The surface this binder covers is a largely helical face of a bacterial anti-sigma factor antagonist, where small and nonpolar residues lie among charged ones. The binder is a 66-residue minibinder. All structures and binding effects here are computational predictions, with no experimental measurement behind them.

The target sequence, possibly one domain of the protein, is: MDLGLESSERDGFSVLAVSGEVDVATVPRLREQLHGLVAAGSTRIIVDLDSVDFLDSTGLGVLVGALKRVRSHDGTLSLVCTQPRIRKVFEVTGLTKVFDLFDSVDEAVAGTEG

The starting binder is: PGLLDQVRAVWLAYADSGDYERGARFLARRYSRAQLHEVIRLAEEEEPDPITRAGVRVMALAALEQ

Backbone model:
């Protein structure tokens, strides 16, 4: 079971690329990384889920919590995901009403300027 | 307080700490599966804030996965 986390910056956005499995065993690492970005002052965050193999309700919960935190600082958190199976998780849980999902980091940067 | 109010308070307590597994475990220990399904429905019907609605629903779903 693997979780990979790589952070970078793009055009004023903090980009967190996530790979592998996001579940109860790995989610503390994801939570700590997102908390760290917000604590460091990042207010424009893109979480790239395009290499994620599995995402459960615990992982979704961490993303919602990060969104709540970043919104309290007038920031944004958007997602990159092209995989239909992972997009379906957001659709059936109703989270497409809360998160903007994009096909690429470039599109997320362009689509989040507003 | 009503069921939605109770679960919203739990979610808010754990959302800022980020300890969702502990929050989901607390819900699973405190509420029946029927109550957890009901709060998911109540949040969709009665919670106007979309982030709070999503957070409550997802934590209850995680509790049901326990």
């Amino acid at each position: 079971m693997d979780l990979g986390l790589e952070s970078s910056e793009r055009d004023g956005f903090s980009v967190l690329a996530v790979s592998g499995e996001v579940d109860v065993a790995t989610v503390p690492r994801l939570r700590e990384q997102l908390h760290g970005l917000v604590a460091a002052g990042s207010t424009r965050i893109i979480v790239d889920l395009d290499s994620v193999d599995f995402l459960d309700s615990t992982g979704l919960g961490v993303l919602v919590g990060a969104l709540k935190r970043v919104r309290s600082h007038d920031g944004t958190l958007s997602l990159v995901c092209t995989q239909p199976r992972i997009r379906k998780v957001f659709e059936v849980t109703g989270l497409t009403k809360v998160f903007d999902l994009f096909d690429s980091v470039d599109e997320a940067v362009a689509g989040t300027e507003g | 307080p009503g069921l939605l109010d109770q679960v919203r308070a739990v979610w808010l307590a754990y959302a800022d700490s980020g300890d969702y597994e502990r929050g989901a475990r607390f819900l699973a220990r405190r509420y029946s599966r029927a109550q957890l399904h009901e709060v998911i429905r109540l949040a969709e019907e009665e919670e106007p804030d979309p982030i709070t609605r999503a957070g409550v629903r997802v934590m209850a779903l995680a509790a049901l996965e326990q």

At the outset, the binder's helix 4 lies along the target's Ser57, Leu60, Val64, Leu67, Leu95 and Val98. Helix 2 covers the target's Gly61, Val62 and Gly65, while helix 1 and the following loop reach its Lys68, Arg69 and Arg31. Each variant is made from, and compared with, the best design so far, called the template.

On this prediction, A24I in helix 2 would make binding stronger. The binder's Ala24 has no steady contact, whereas isoleucine reaches the target's Thr58, and nearby Glu21 on the binder now packs against the target's Val27. The larger nonpolar side chain plausibly fills space that alanine leaves empty. This variant becomes the template.

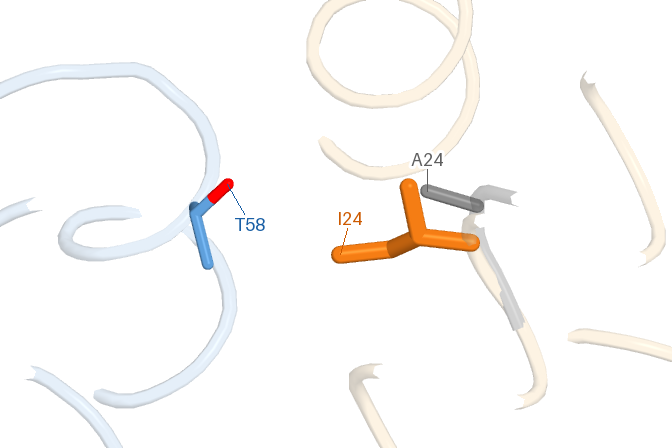
A24I beside the target's Thr58, with the old side chain gray, the new one orange and target residues blue. Throughout, dashed lines are the polar contacts of just the one model drawn; some don't hold up in repeat predictions, and the text doesn't count them.

By the model's reckoning, the variant with W11Y in helix 1 and D19E in the loop is a much weaker binder than the template. Tyrosine still rests on the target's Lys68, as tryptophan does, and neither acid at position 19 makes a steady contact. The smaller ring may cover the lysine's hydrocarbon stem less well, but the two replacements cannot be separated.

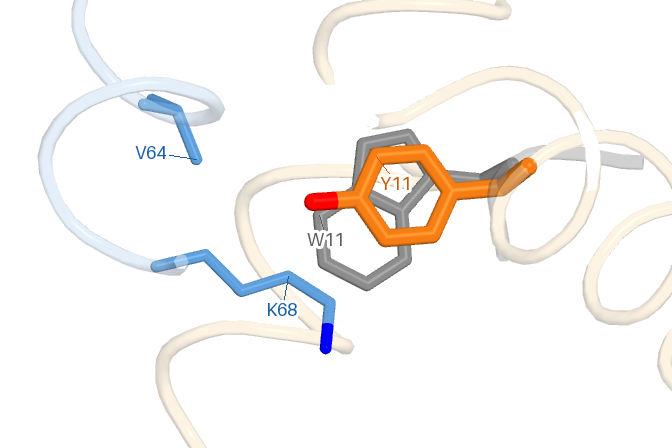
W11Y with the target's Val64 and Lys68.

Probably, W11M leaves the binder holding the target far less tightly. Methionine loses the contact with the target's Lys68. The binder's Asp16 also loses its backbone hydrogen bond to Arg69, and its Ala62 leaves Ser57, despite new packing elsewhere. This single replacement suggests that tryptophan's broad, rigid ring helps seat the whole binder.

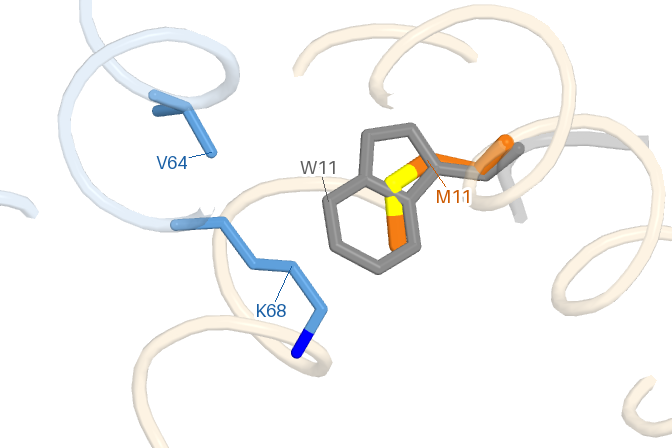
W11M with the target's Val64 and Lys68.

Next come E21H in helix 2 and G55A in helix 4. This binder is predicted to bind much more weakly than the template. Its Glu21 normally packs on the target's Val27 and forms a salt bridge with Arg31, but histidine only grazes Val24 and Arg31. Position 55 just brushes the target's Val64 either way. The lost charge pair is a likely cause, though the added methyl group could contribute.

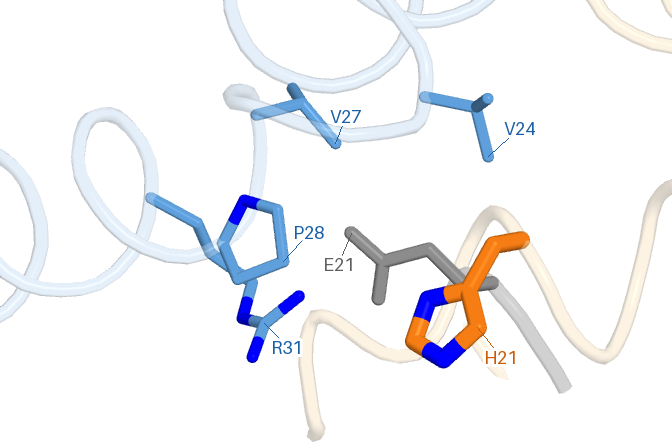
E21H with the target's Val24, Val27, Pro28 and Arg31.

The D16S form of the binder is expected to grip the target less tightly. In the template, loop residue Asp16 pairs with the target's Lys68 and meets Arg69 through both packing and a backbone hydrogen bond. Serine keeps only a faint touch on Arg69, so the loop appears to lose an anchor.

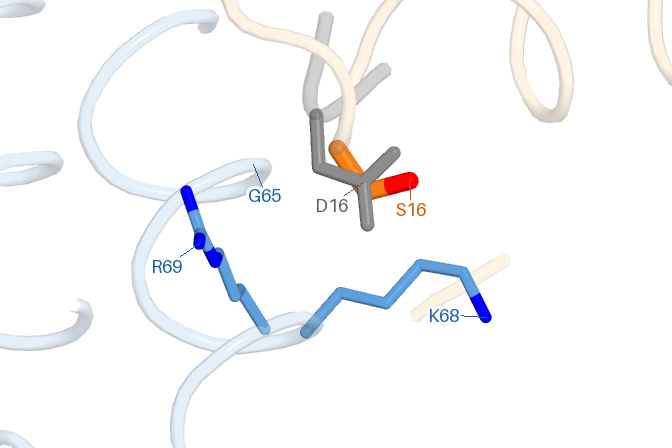
D16S with the target's Gly65, Lys68 and Arg69.

Introduce A15S in the loop and A54V in helix 4, and what you get is essentially no shift in predicted binding. Serine, like alanine, only skims the target. Valine adds the target's Gly94 and Leu95 to the existing Val98 contact, and the binder's Ile51 also reaches Val98, but its Val58 loses Leu95. The packing seems mostly redistributed, and the template stays.

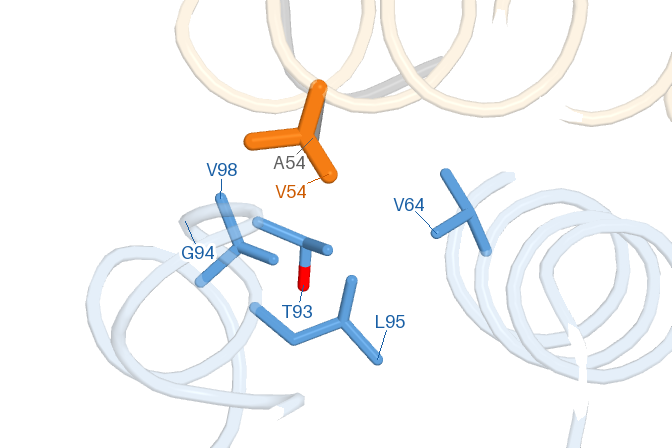
A54V with the target's Val64, Thr93, Gly94, Leu95 and Val98.

On this prediction, Y20F in helix 2 would make binding much weaker. The binder's Tyr20 lies on the target's Gly61 and Val62, while phenylalanine keeps only Gly61. Glycine has no side chain, so a flat ring can approach the helix closely. The only chemical difference is the hydroxyl, which may help position that ring, although no hydrogen bond is evident to explain so large a loss.

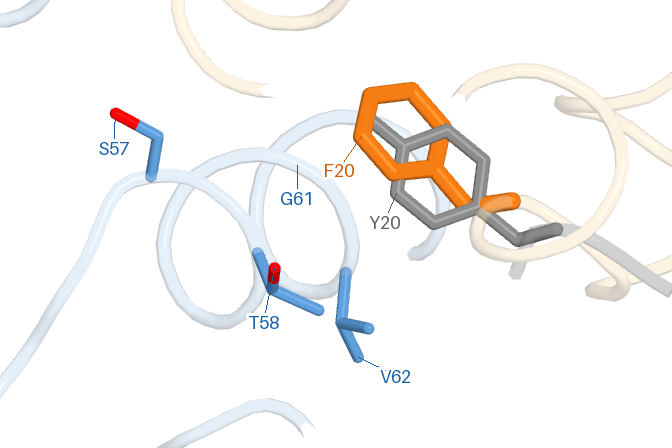
Y20F with the target's Ser57, Thr58, Gly61 and Val62.

By the model's reckoning, the D16T variant is about as good a binder as the template. Threonine gives up the salt bridge to the target's Lys68, yet packs against Lys68 and Arg69 and retains the backbone hydrogen bond. Set beside serine, this suggests that a charge is dispensable if the side chain has enough body to keep the loop in place. The template keeps Asp16.

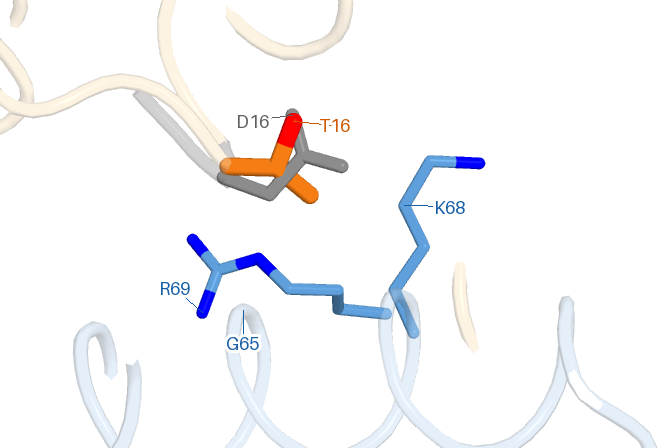
D16T with the target's Gly65, Lys68 and Arg69.

Probably, combining D16I in the loop with A54K and L61Q in helix 4 leaves the binder attached far less tightly. The variant cannot be placed reliably, so its contacts are unknown. It removes the acid facing the target's Lys68, puts a charge where alanine meets Val98, and makes a marginal contact near Ser57 and Thr93 polar. Any of these could be responsible.

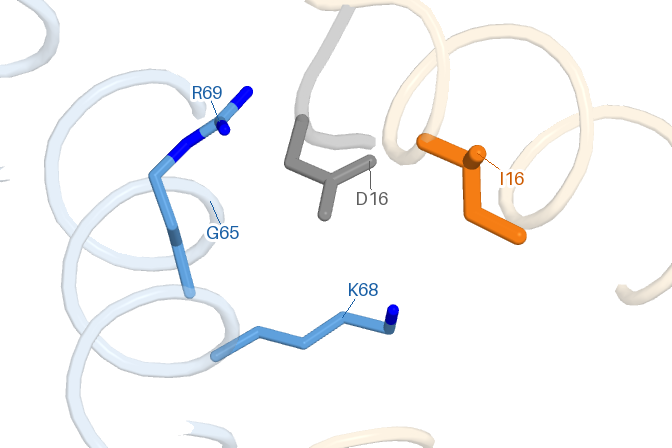
D16I, laid onto the template's pose, with the target's Gly65, Lys68 and Arg69.

Now take E21D. This binder is computed to bind much more weakly than the template. Aspartate keeps the salt bridge to the target's Arg31 but, being one carbon shorter, no longer packs on Val27. A new contact between the binder's Leu12 and the target's Lys68 does not compensate. Charge alone seems insufficient at position 21, where reach also appears to matter.

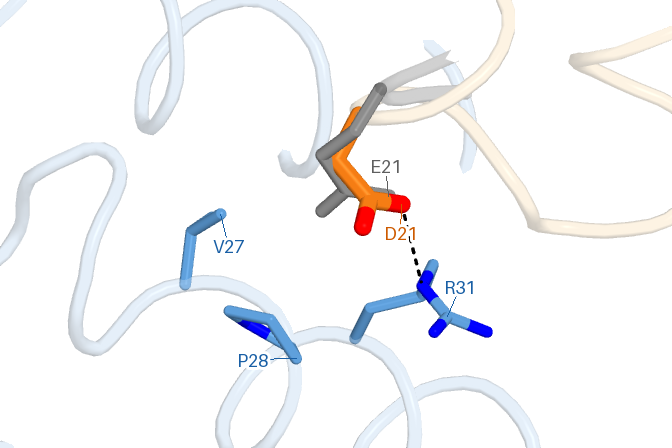
E21D with the target's Val27, Pro28 and Arg31.

The form of the binder carrying D5E in helix 1 and A15V in the loop is predicted to grip the target more tightly. Position 5 has no steady contact before or after. Valine turns alanine's glancing approach to the target's Gly65 and Lys68 into real packing on Lys68. That is the visible gain, though glutamate might also help by favoring the helix. Both replacements enter the template.

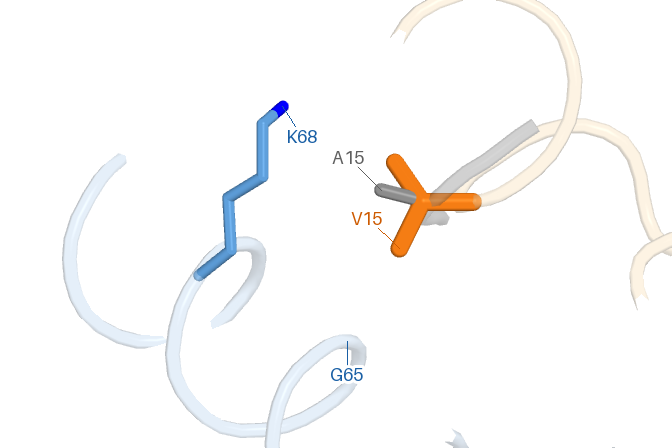
A15V with the target's Gly65 and Lys68.

Introduce I51K and R57L, both in helix 4, and what you get is a steep decline in predicted binding. No dependable pose emerges. In the template, Ile51 packs against the target's Leu67, Lys68 and Arg71, where a lysine could meet like charges. The binder's Arg57 hydrogen-bonds to the backbone of the target's Thr93, which a leucine side chain cannot do. Either loss could matter.

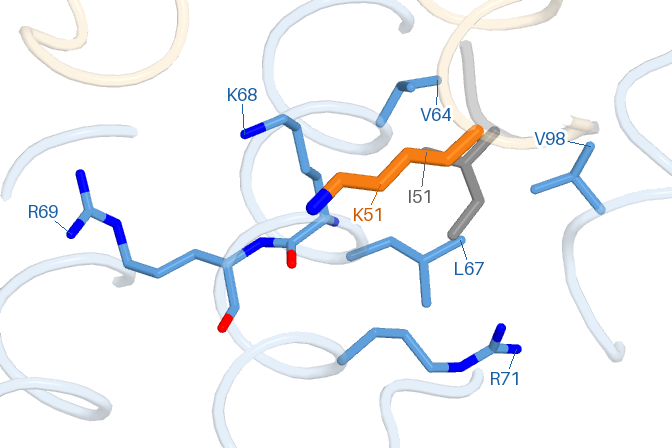
I51K, laid onto the template's pose, with the target's Val64, Leu67, Lys68, Arg71 and Val98.

On this prediction, G23Q and F26I in helix 2, together with H37Y in helix 3, would make binding much weaker. None of these positions steadily touches the target, before or after. Yet despite some new contacts, the binder loses salt bridges from Asp16 to Arg69, Glu21 to Arg31 and Glu44 to Lys97. Altered packing within the binder may be displacing its interface residues.

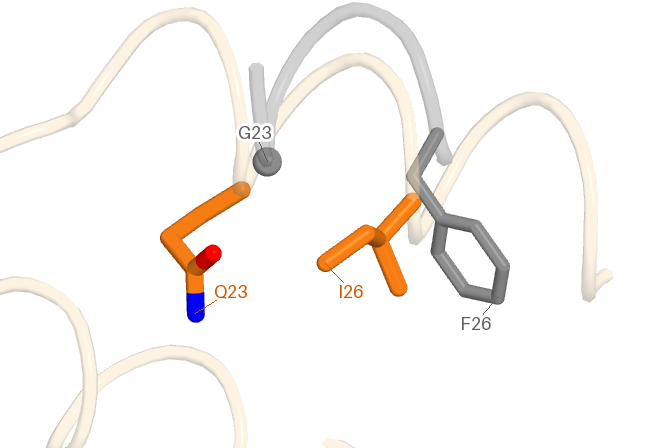
G23Q and F26I, with no target residue close enough to be drawn.

By the model's reckoning, the variant with V15A and G18P in the loop and R57K in helix 4 is a stronger binder than the template. The restored alanine gives up packing on the target's Lys68. Proline keeps the backbone hydrogen bond to Arg31, and lysine keeps the one to Thr93. Meanwhile the binder's Ser17 gains a backbone hydrogen bond to Arg31, its Asp16 packs on Gly65, and its Glu21 reaches Val24. Proline may stiffen the loop in a useful shape, but no replacement is isolated here. All three pass into the template.

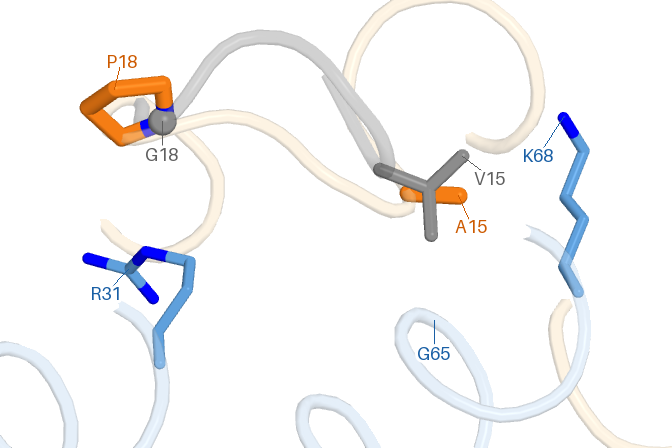
V15A and G18P with the target's Arg31, Gly65 and Lys68.

Probably, E21L in helix 2 with I51A and V58L in helix 4 leaves the binder holding the target less tightly. Leu21 keeps the target's Val24 and Val27 and adds Pro28, but cannot pair with Arg31. Ala51 gives up the packing on Leu67, Lys68 and Arg71. Leu58 extends valine's contacts to Gly61 and Thr93. The extra nonpolar contact apparently fails to offset the losses, which include the binder's Ile24 leaving Thr58 and its Glu44 leaving Lys97.

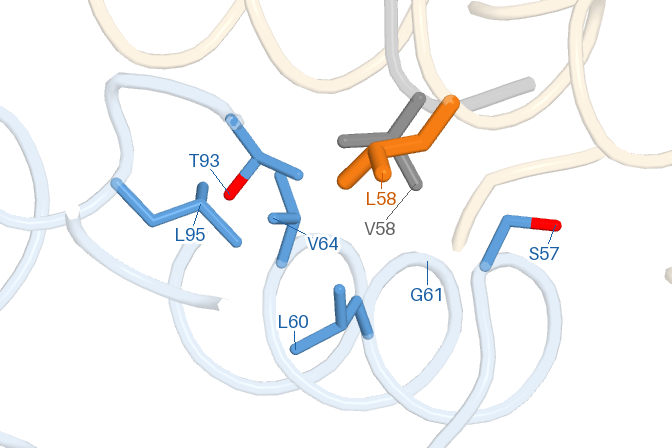
V58L with the target's Ser57, Leu60, Gly61, Val64, Thr93 and Leu95.

Consider P18G in the loop with Y20P in helix 2. This binder is expected to bind much more weakly than the template. Glycine retains the backbone hydrogen bond to the target's Arg31, but Pro20 touches Val62 without covering Gly61. The binder's Ser17 loses Arg31, and its Asp16 leaves Gly65 and trades Arg69 for Lys68. Given the Y20F result, losing tyrosine is a likely cause, perhaps compounded by a looser loop.

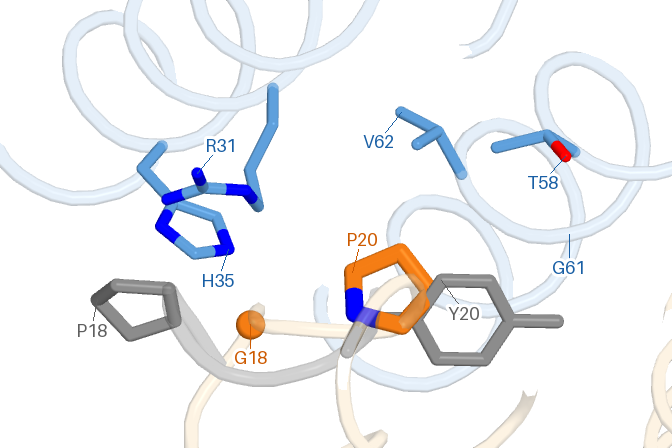
Y20P and P18G with the target's Arg31, Thr58, Gly61 and Val62.

The A54L form of the binder grips the target about as tightly as the template, according to the prediction. Leucine reaches beyond the target's Val98 to Val64, Leu95 and Phe99, while the binder's Ile51 loses Lys68 and its Val58 loses Leu95. As with valine here, added bulk seems to come at a neighbor's expense. Ala54 stays.

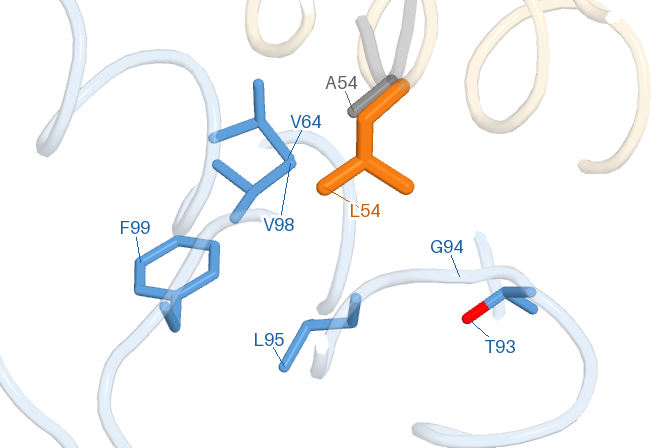
A54L with the target's Val64, Leu95, Val98 and Phe99.

Introduce A54H and V58F in helix 4, and what you get is a large decline in predicted binding. Histidine adds the target's Gly94 and Leu95 to Val98, while phenylalanine gains Val64 and Thr93 but leaves Ser57. The binder also loses its Glu44 salt bridge to Lys97 and its packing from Asp16 on Gly65 and Glu65 on Ser57. Two rings a helical turn apart may crowd the groove, and histidine's polarity may suit it poorly.

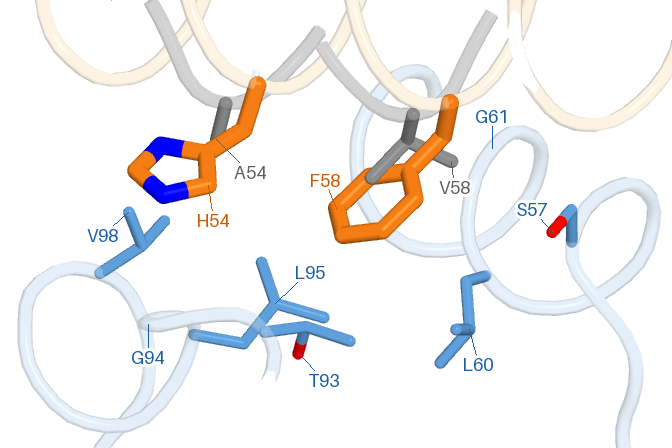
V58F and A54H with the target's Ser57, Leu60, Thr93, Gly94, Leu95 and Val98.

On this prediction, P18I in the loop and E21K in helix 2 would make binding weaker. Isoleucine loses proline's backbone hydrogen bond to the target's Arg31, though the binder's Asp16 picks one up. Lysine keeps Val24 but loses Val27 and the Arg31 salt bridge. Both replacements plausibly loosen the hold around that arginine, and neither is kept.

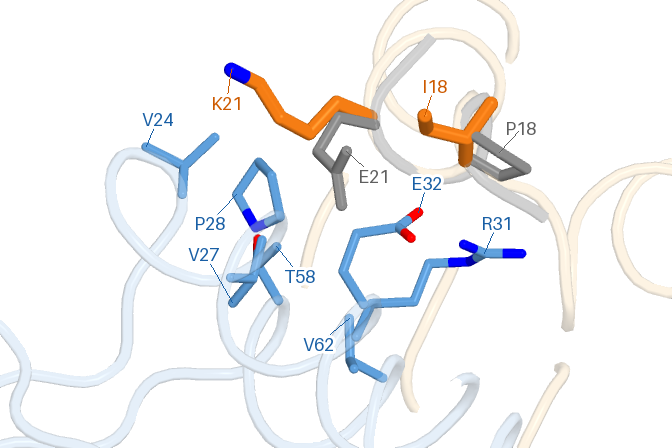
E21K and P18I with the target's Val24, Val27, Pro28 and Arg31.

The best design overall is the template formed by V15A, G18P and R57K. It differs from the start by D5E, G18P, A24I and R57K, has a confidently modelled interface, and is predicted to bind far more strongly than the starting binder.

Its sequence is: PGLLEQVRAVWLAYADSPDYERGIRFLARRYSRAQLHEVIRLAEEEEPDPITRAGVKVMALAALEQ

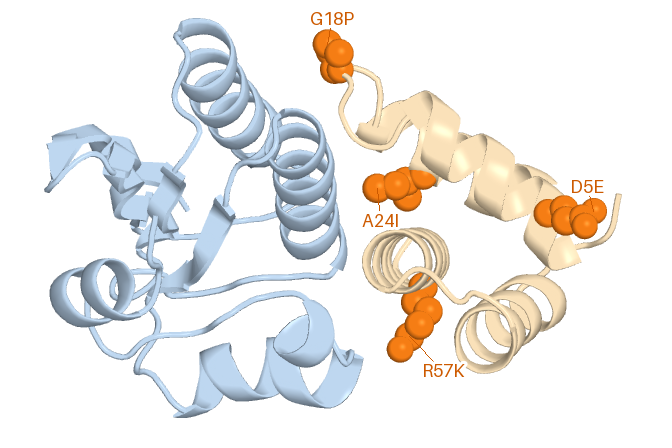
The whole complex, with the target pale blue, the binder pale orange and side chains that differ from the start as orange spheres.

For this target, the predictions favor tryptophan at binder position 11 against Lys68, tyrosine at 20 over Gly61 and Val62, and isoleucine at 24 against Thr58. At 21 they favor glutamate, which both pairs with Arg31 and reaches Val24 and Val27. The loop does well with aspartate or threonine at 16, beside Lys68 and Arg69, and with backbone hydrogen bonds to Arg31. Proline at 18 belongs to the best combination, though it is never tested alone.

Along helix 4, the evidence comes mostly from combined replacements. It favors isoleucine at 51, valine at 58, a modest nonpolar residue at 54, and lysine or arginine at 57 to bond with the target's Thr93 backbone. The salt bridge from the binder's Glu44 to the target's Lys97 also looks worth preserving.

The predictions argue against trimming the side chains at 11, 16, 20 and 21, placing lysine at 51 or 54, or crowding 54 and 58 with rings. They also warn that changes away from the interface can be costly, and that a residue touching more of the target gains little if its neighbors lose their hold.